# Designing a nanobody against a DUF2508 family protein

A phenylalanine sits on a helix of the target, a DUF2508 family protein from Bacillota, with aliphatic side chains nearby. The rest of this mostly helical site mixes a tryptophan and a tyrosine with polar and charged residues.

Target sequence: MDARLEENLKAVLAKAATLAAGFFEPPRTALPVTDLYTAVEEAKADWVAARQYFETVTDPDLIDFAIFNLEAAERRYTYLLKQARACGGTG

Starting nanobody: QVQLVESGGGLVQAGGSLTLSCVASGRSVRYLTVGWFRQAPGKEREFVAAISSRSGSTNYADSVKGRFTISRDDAKNTVYLQMNSLKPEETAVYYCAAVFATAPRLDPDDYDYWGQGTQVTVSS

Co-folded model of the target and the binder:
């Protein structure tokens, strides 16, 4: 197996596992505002990391994965931000 | 690395039209959400319009809806802002900005890459 291909596959699998862990953890009860604010900050950091990952992707077979990963992170951030604004009442 | 270069600014009479261009290099604009922002002297940078990657979904500031149109030409790697019925209060430096995203983004802090700006002056 080409060492470059193996390294790309490892990166894809690691990224997929991280994303899946975030999506398969169901929300419990309504979070306190401070916990929700922390979740928003973490979701934004994940979205920023997904943007940085996409910038480094050179293999055309990995572009679709990188875009789906990016979209998932963006949607999670947008959702949590909306929840935080609704709970905080001020933003 | 993504680099953005704006052009098309200048002096125009009130009620006139102007087309701004934002040429991207480094990556295809089909992967970028691109937004236009403007900043008048002494004011904060404000959102004007954005176009999302791939689908090309658009969003406009209320003050420009119906008068401004954002579009994308993937072959030229360029995003355009057509500005019609310009008003003197739209005099500002106009900035193109981009980010790897899938929806239009209204917050300038969400954008990673910025152009140098192009001056638009609308005379009475």
């Amino acid at each position: 197996m080409d060492a470059r291909l193996e390294e790309n596959l490892k990166a894809v699998l690691a990224k997929a596992a991280t994303l899946a862990a975030g999506f398969f953890e169901p929300p419990r009860t309504a979070l306190p505002v401070t916990d929700l604010y922390t979740a928003v900050e973490e979701a934004k950091a994940d979205w920023v990391a997904a943007r940085q990952y996409f910038e480094t992707v050179t293999d055309p077979d990995l572009i679709d994965f990188a875009i789906f990963n990016l979209e998932a992170a963006e949607r999670r951030y947008t959702y949590l931000l909306k929840q935080a604004r609704a709970c905080g009442g001020t933003g | 690395q993504v680099q953005l270069v704006e052009s098309g600014g200048g002096l125009v009479q009130a009620g006139g039209s102007l087309t701004l261009s934002c040429v991207a290099s480094g990556r295809s604009v089909r992967y970028l959400t691109v937004g236009w922002f403007r900043q008048a002297p002494g004011k904060e940078r404000e959102f004007v319009a954005a176009i999302s990657s791939r689908s090309g979904s658009t969003n406009y500031a209320d003050s420009v809806k119906g008068r401004f149109t954002i579009s994308r030409d993937d072959a030229k790697n360029t995003v355009y802002l057509q500005m019609n019925s310009l008003k003197p209060e739209e005099t500002a430096v106009y900035y193109c900005a981009a980010v790897f995203a899938t929806a239009p983004r209204l917050d300038p802090d969400d954008y990673d890459y910025w152009g140098q700006g192009t001056q638009v002056t609308v005379s009475s």

The structures and binding outcomes here are all predictions, with no measurements behind them. Residues are numbered sequentially along each chain, not by an antibody scheme. Every edit is made to the binder, on the running best, which at first is the starting design.

1. What does R54K/Y113K do, when Arg54 in CDR2 rests on target Ile67 and pairs with Glu71, and Tyr113 in CDR3 hydrogen-bonds to target Glu55? Predicted affinity holds about level, so the starting design stays. Lys54 only grazes its partners, Lys113 forms a salt bridge with Glu55, and binder Asp110 gains a hydrogen bond to target Tyr77. These changes may offset one another, or each may matter little.

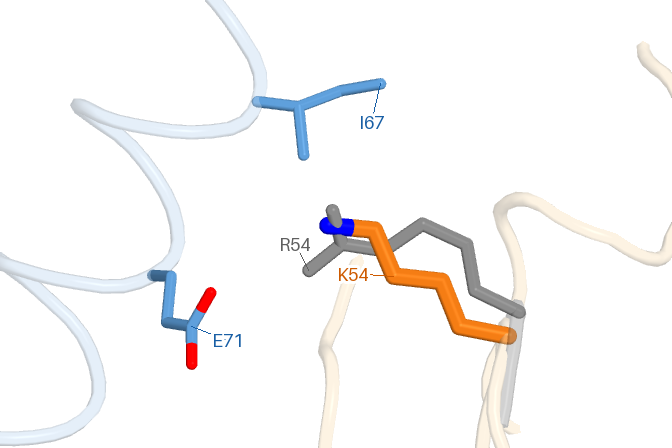
R54K is shown beside target Ile67 and Glu71, with the old side chain gray, the new one orange and target residues blue. Each close-up shows one of several predicted models, with close polar atoms joined by dashes; the discussion ignores those that don't recur across predictions.

2. How does R54K fare alone, replacing the arginine that meets target Ile67 and Glu71? The variant is predicted to bind about as well and is not kept. Lys54 makes no lasting contact with the target, which suggests that the arginine's salt bridge contributes little in this design.

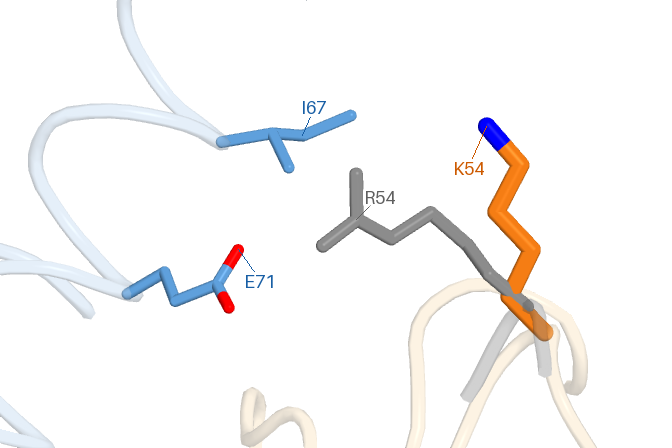
R54K is shown with target Ile67 and Glu71.

3. In CDR3, Phe100 lies against target Arg51, Phe54 and Glu55, and Asp112 pairs with Arg51, so what follows from F100H/D112R? A large predicted loss follows, and the binder cannot be placed reliably. Histidine offers a smaller, more polar ring, and Arg112 would bring positive charge toward Arg51. Either edit could be responsible.

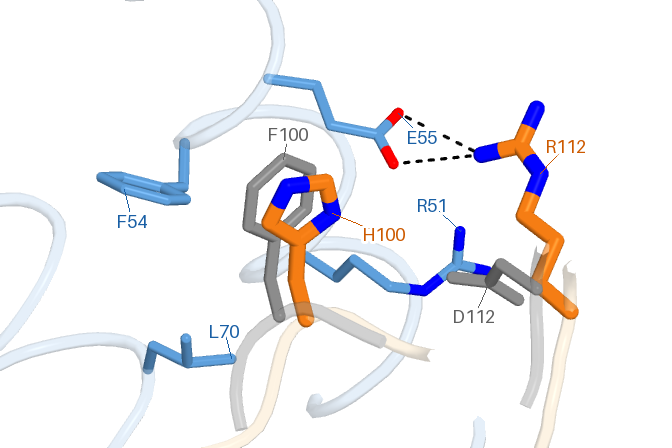
F100H/D112R is shown with target Arg51, Phe54, Glu55 and Leu70.

4. What comes of R105Q, at a CDR3 arginine that leans on target Trp47 and forms a salt bridge with Glu74? Predicted affinity falls sharply. No dependable model of the complex emerges, but this single edit points to Arg105 as important. Glutamine is shorter and neutral, so it probably gives up both the charge pairing and some cover of the tryptophan.

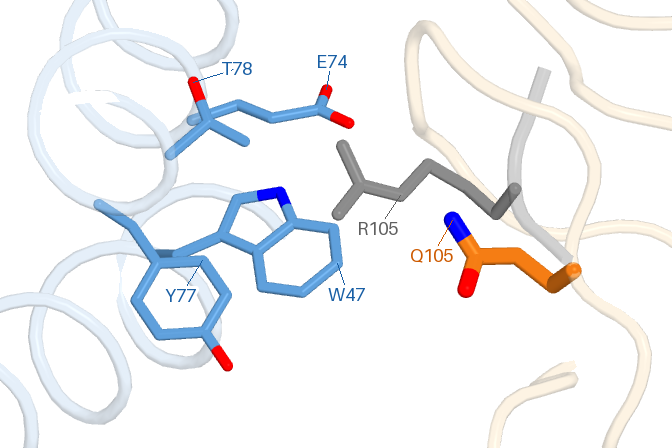
R105Q is shown with target Trp47, Glu74, Tyr77 and Thr78.

5. Where does Y31H/Y113G lead, given that Tyr31 in CDR1 touches target Phe54, Ile63 and Ile67, and Tyr113 bonds to target Glu55? The variant is predicted to bind worse, and its placement is uncertain. Glycine removes a hydrogen-bonding side chain and may loosen CDR3, but its effect cannot be separated from that of the histidine.

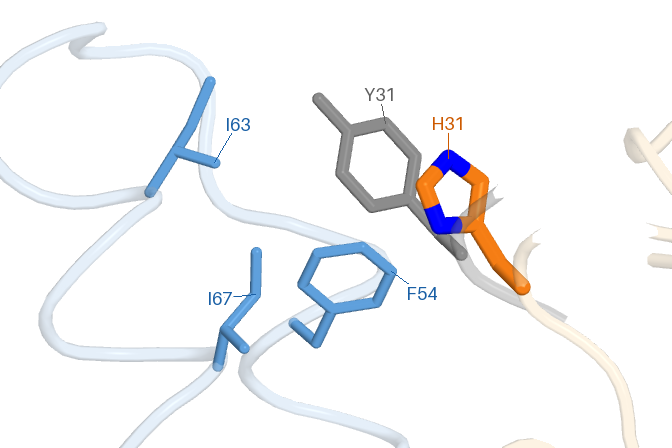
Y31H is shown with target Phe54, Ile63 and Ile67.

6. What happens when Y113K alone replaces the tyrosine that hydrogen-bonds to target Glu55? Predicted binding is essentially unchanged, and the starting design remains the running best. Lys113 forms a salt bridge with Glu55, while binder Val99 reaches target Trp47 and binder Asp110 bonds to target Tyr77. One polar partner for Glu55 seems about as good as the other here.

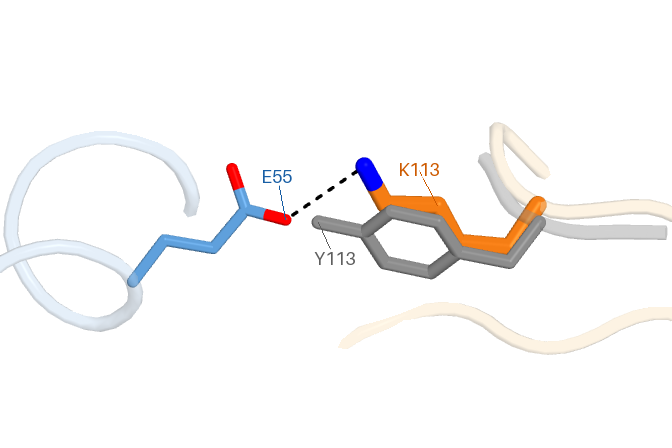
Y113K is shown with target Glu55.

7. How does Y31D turn out, putting a short acid where the ring meets target Phe54, Ile63 and Ile67? Predicted affinity hardly moves, and the edit is not carried forward. Asp31 retains only the contact with Phe54, and binder Thr102 picks up target Leu70. The starting design apparently does not depend on a ring at position 31.

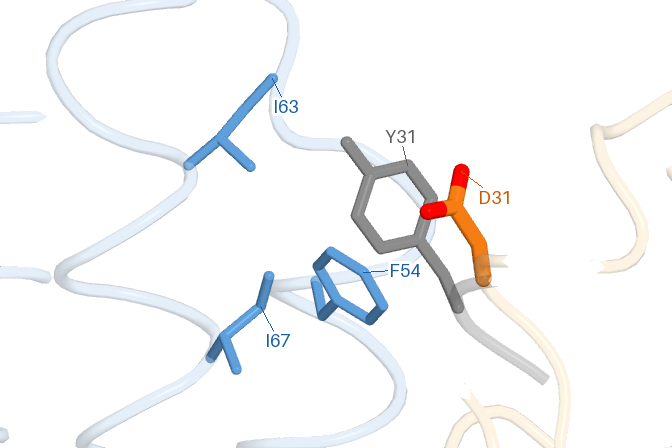
Y31D is shown with target Phe54, Ile63 and Ile67.

8. What is the effect of S28F, at a CDR1 serine with no consistent target contact? It brings a large predicted gain, and this variant becomes the running best. Phe28 settles against target Phe54, Val57 and Ile63. The ring probably buries a hydrophobic patch that serine was too small and polar to cover.

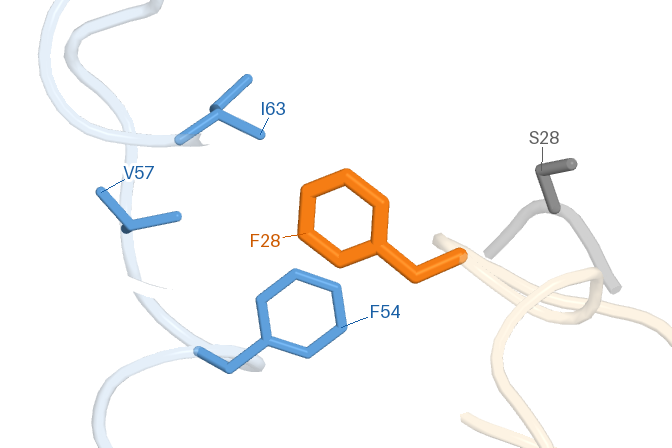
S28F is shown with target Phe54, Val57 and Ile63.

9. What does F100E/R105K do, now that Phe100 touches target Phe54 and Glu55, and Arg105 engages target Trp47, Glu74 and Thr78? The variant is predicted to bind far worse than the running best, with no trustworthy bound arrangement. Glu100 would set an acid beside Glu55, while lysine keeps arginine's charge but lacks its flat, hydrogen-bonding head. Both may contribute.

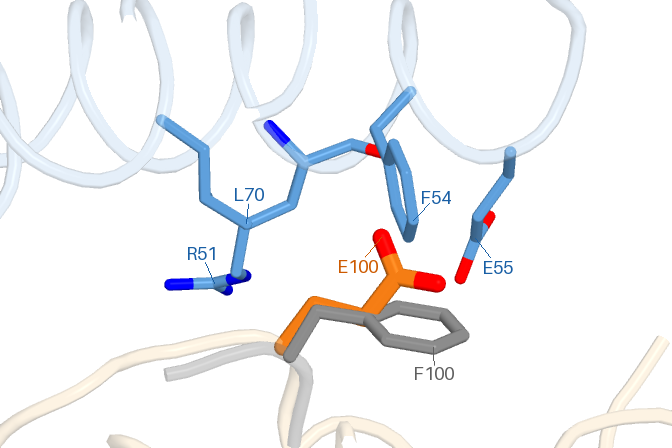
F100E is laid onto the earlier design's pose, beside target Arg51, Phe54, Glu55 and Leu70.

10. Asp110 in CDR3 pairs with target Lys44, touches Trp47 and hydrogen-bonds to Tyr77, so how does D110V compare? Predicted affinity falls. Val110 still touches Trp47 and makes a backbone hydrogen bond to target Arg51, and binder Ala101 also reaches Trp47. These contacts apparently do not repay the lost salt bridge and the bond to Tyr77.

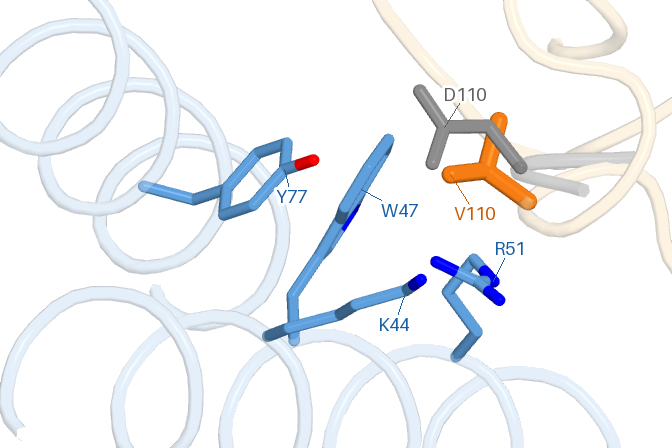
D110V is shown with target Lys44, Trp47, Arg51 and Tyr77.

11. What results from Y31F/R54Y, where Tyr31 rests on target Phe54 and Ile67, and binder Arg54 pairs with target Glu71? The result is a predicted loss. Phe31 contacts target Phe54, Ile63 and Ile67, while Tyr54 lies against Ile67 and hydrogen-bonds to Glu71. The contacts look reasonable and do not clearly explain the loss, especially as the salt bridge seemed dispensable in variant 2.

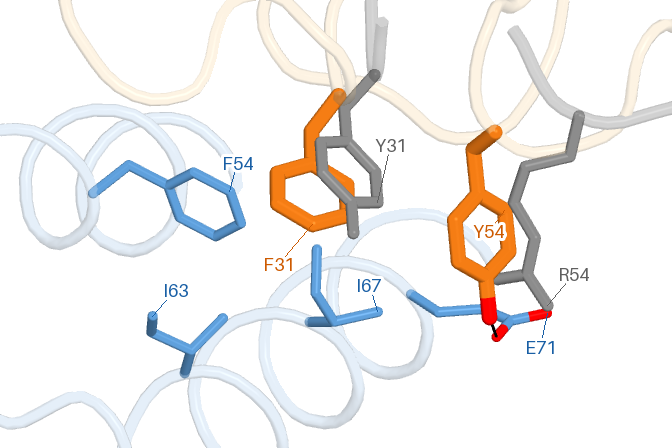
Y31F/R54Y is shown with target Phe54, Ile63, Ile67 and Glu71.

12. How does F100V fare, exchanging the ring that lies on target Phe54 and Glu55 for a branched side chain? Predicted affinity falls steeply. Val100 touches target Phe54 and Leu70, while binder Phe28 leaves target Val57 and Ile63 and meets Glu55. Hydrophobicity alone seems insufficient at position 100, where the larger ring may also help keep CDR1 seated.

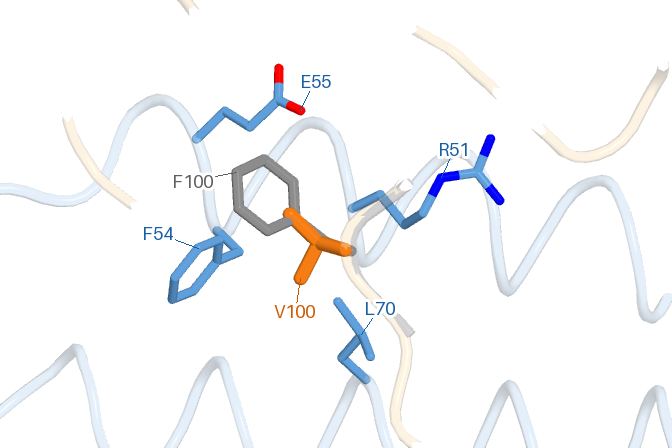
F100V is shown with target Arg51, Phe54, Glu55 and Leu70.

13. What about F28T/T102R, when Phe28 covers target Phe54, Val57 and Ile63, and Thr102 in CDR3 touches target Glu71 and hydrogen-bonds to Glu74? The predicted loss is large, and the binder's position is left unresolved. Removing the ring probably undoes the benefit seen in variant 8. Arginine may also be too bulky for the threonine's place despite the nearby acids, though it is not tested alone.

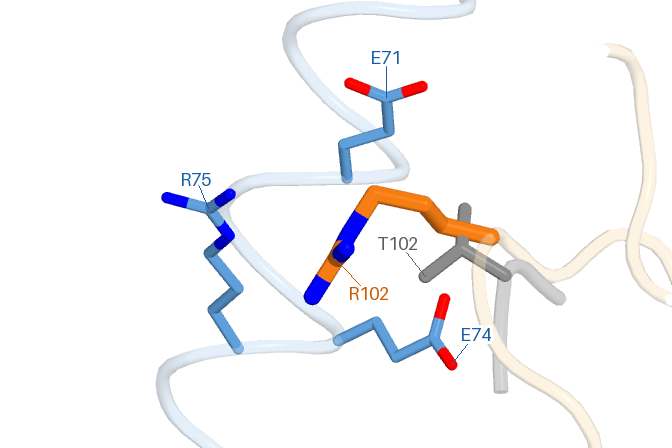
T102R is shown with target Glu71, Glu74 and Arg75.

14. What follows when F100R/R105L replaces both the ring on target Phe54 and Glu55 and the arginine at target Trp47, Glu74 and Thr78? This variant is predicted to bind far worse, and its contacts cannot be read with confidence. Leucine cannot pair with Glu74, and Arg100 would sit near target Arg51. Single edits at both positions have already been costly, so either could account for this.

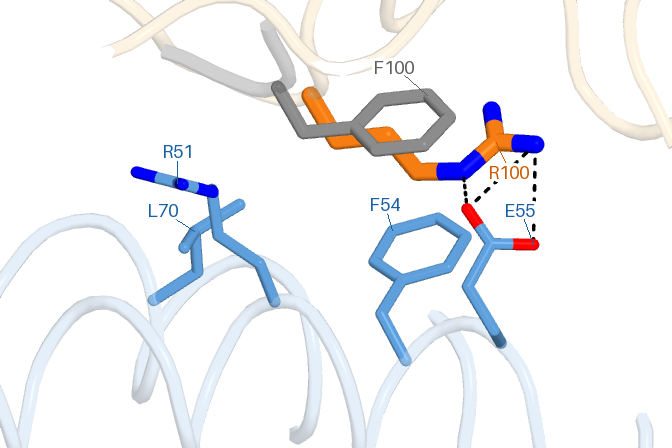
F100R is shown with target Arg51, Phe54, Glu55 and Leu70.

15. How does Y31D/D110F compare, with Tyr31 against target Phe54 and Ile67, and Asp110 against target Lys44, Trp47 and Tyr77? Predicted affinity falls a long way, and no convincing complex forms in the model. Variants 7 and 10 cast suspicion on the loss of Asp110. However, Y31D was tolerated before Phe28 arrived and may not be harmless now.

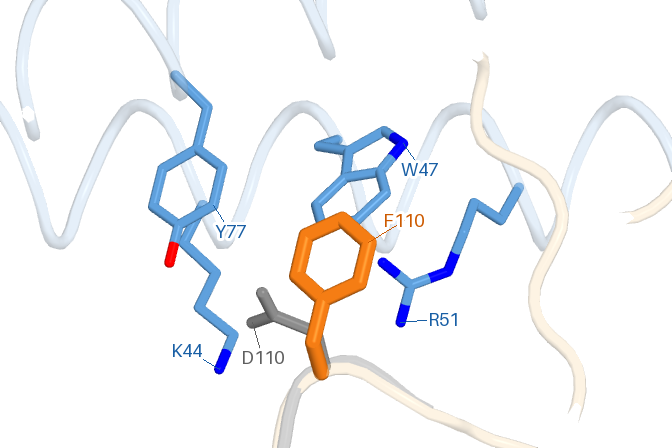
D110F is laid onto the earlier design's pose, beside target Lys44, Trp47, Arg51 and Tyr77.

16. What does R54K/Y113K do in the running best, where Arg54 pairs with target Glu71 and Tyr113 bonds to target Glu55? The variant is predicted to bind better and becomes the running best. Lys54 forms a salt bridge with Glu71, though it lies near the like charge of target Arg75, and Lys113 pairs with Glu55. Binder Val99 gains contact with target Trp47, and binder Asp110 adds a backbone hydrogen bond to target Arg51. The same pair was neutral in variant 1, so Phe28 may seat the binder in a way that suits the lysines, but neither can be credited alone.

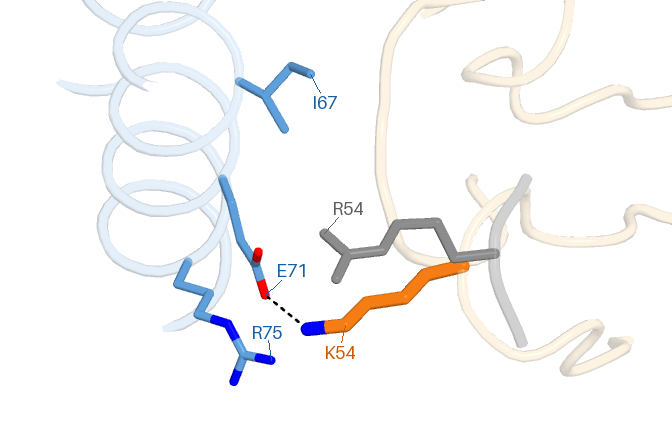
R54K is shown with target Ile67, Glu71 and Arg75.

The best design overall carries S28F/R54K/Y113K. It is predicted to bind far better than the start, and its modelled interface is moderately confident.

Final nanobody: QVQLVESGGGLVQAGGSLTLSCVASGRFVRYLTVGWFRQAPGKEREFVAAISSKSGSTNYADSVKGRFTISRDDAKNTVYLQMNSLKPEETAVYYCAAVFATAPRLDPDDYDKWGQGTQVTVSS

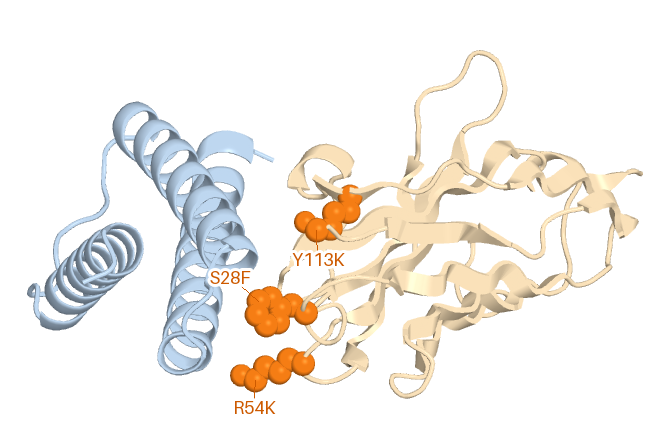
The final complex is shown with the target pale blue, the binder pale orange and the S28F/R54K/Y113K side chains as orange spheres.

For this target, the predictions favor aromatic cover around its Phe54, supported by matched charges. Binder position 28 does well with a phenylalanine that also reaches target Val57 and Ile63, and position 100 prefers phenylalanine to the smaller valine. In CDR3, the predictions also favor arginine at 105, against target Trp47 and Glu74, and aspartate at 110, against target Lys44 and Tyr77. Binder Thr102 and Asp112 suit target Glu74 and Arg51 respectively, although neither is edited alone.

Binder positions 31, 54 and 113 allow more freedom, but their effects can depend on the rest of the design: lysines at 54 and 113, facing target Glu71 and Glu55, give a predicted gain as a pair only once Phe28 is present. The changes to avoid are shrinking the rings at 28 and 100 or making them polar, removing the charges at 105 and 110, and probably turning a salt bridge into a meeting of like charges.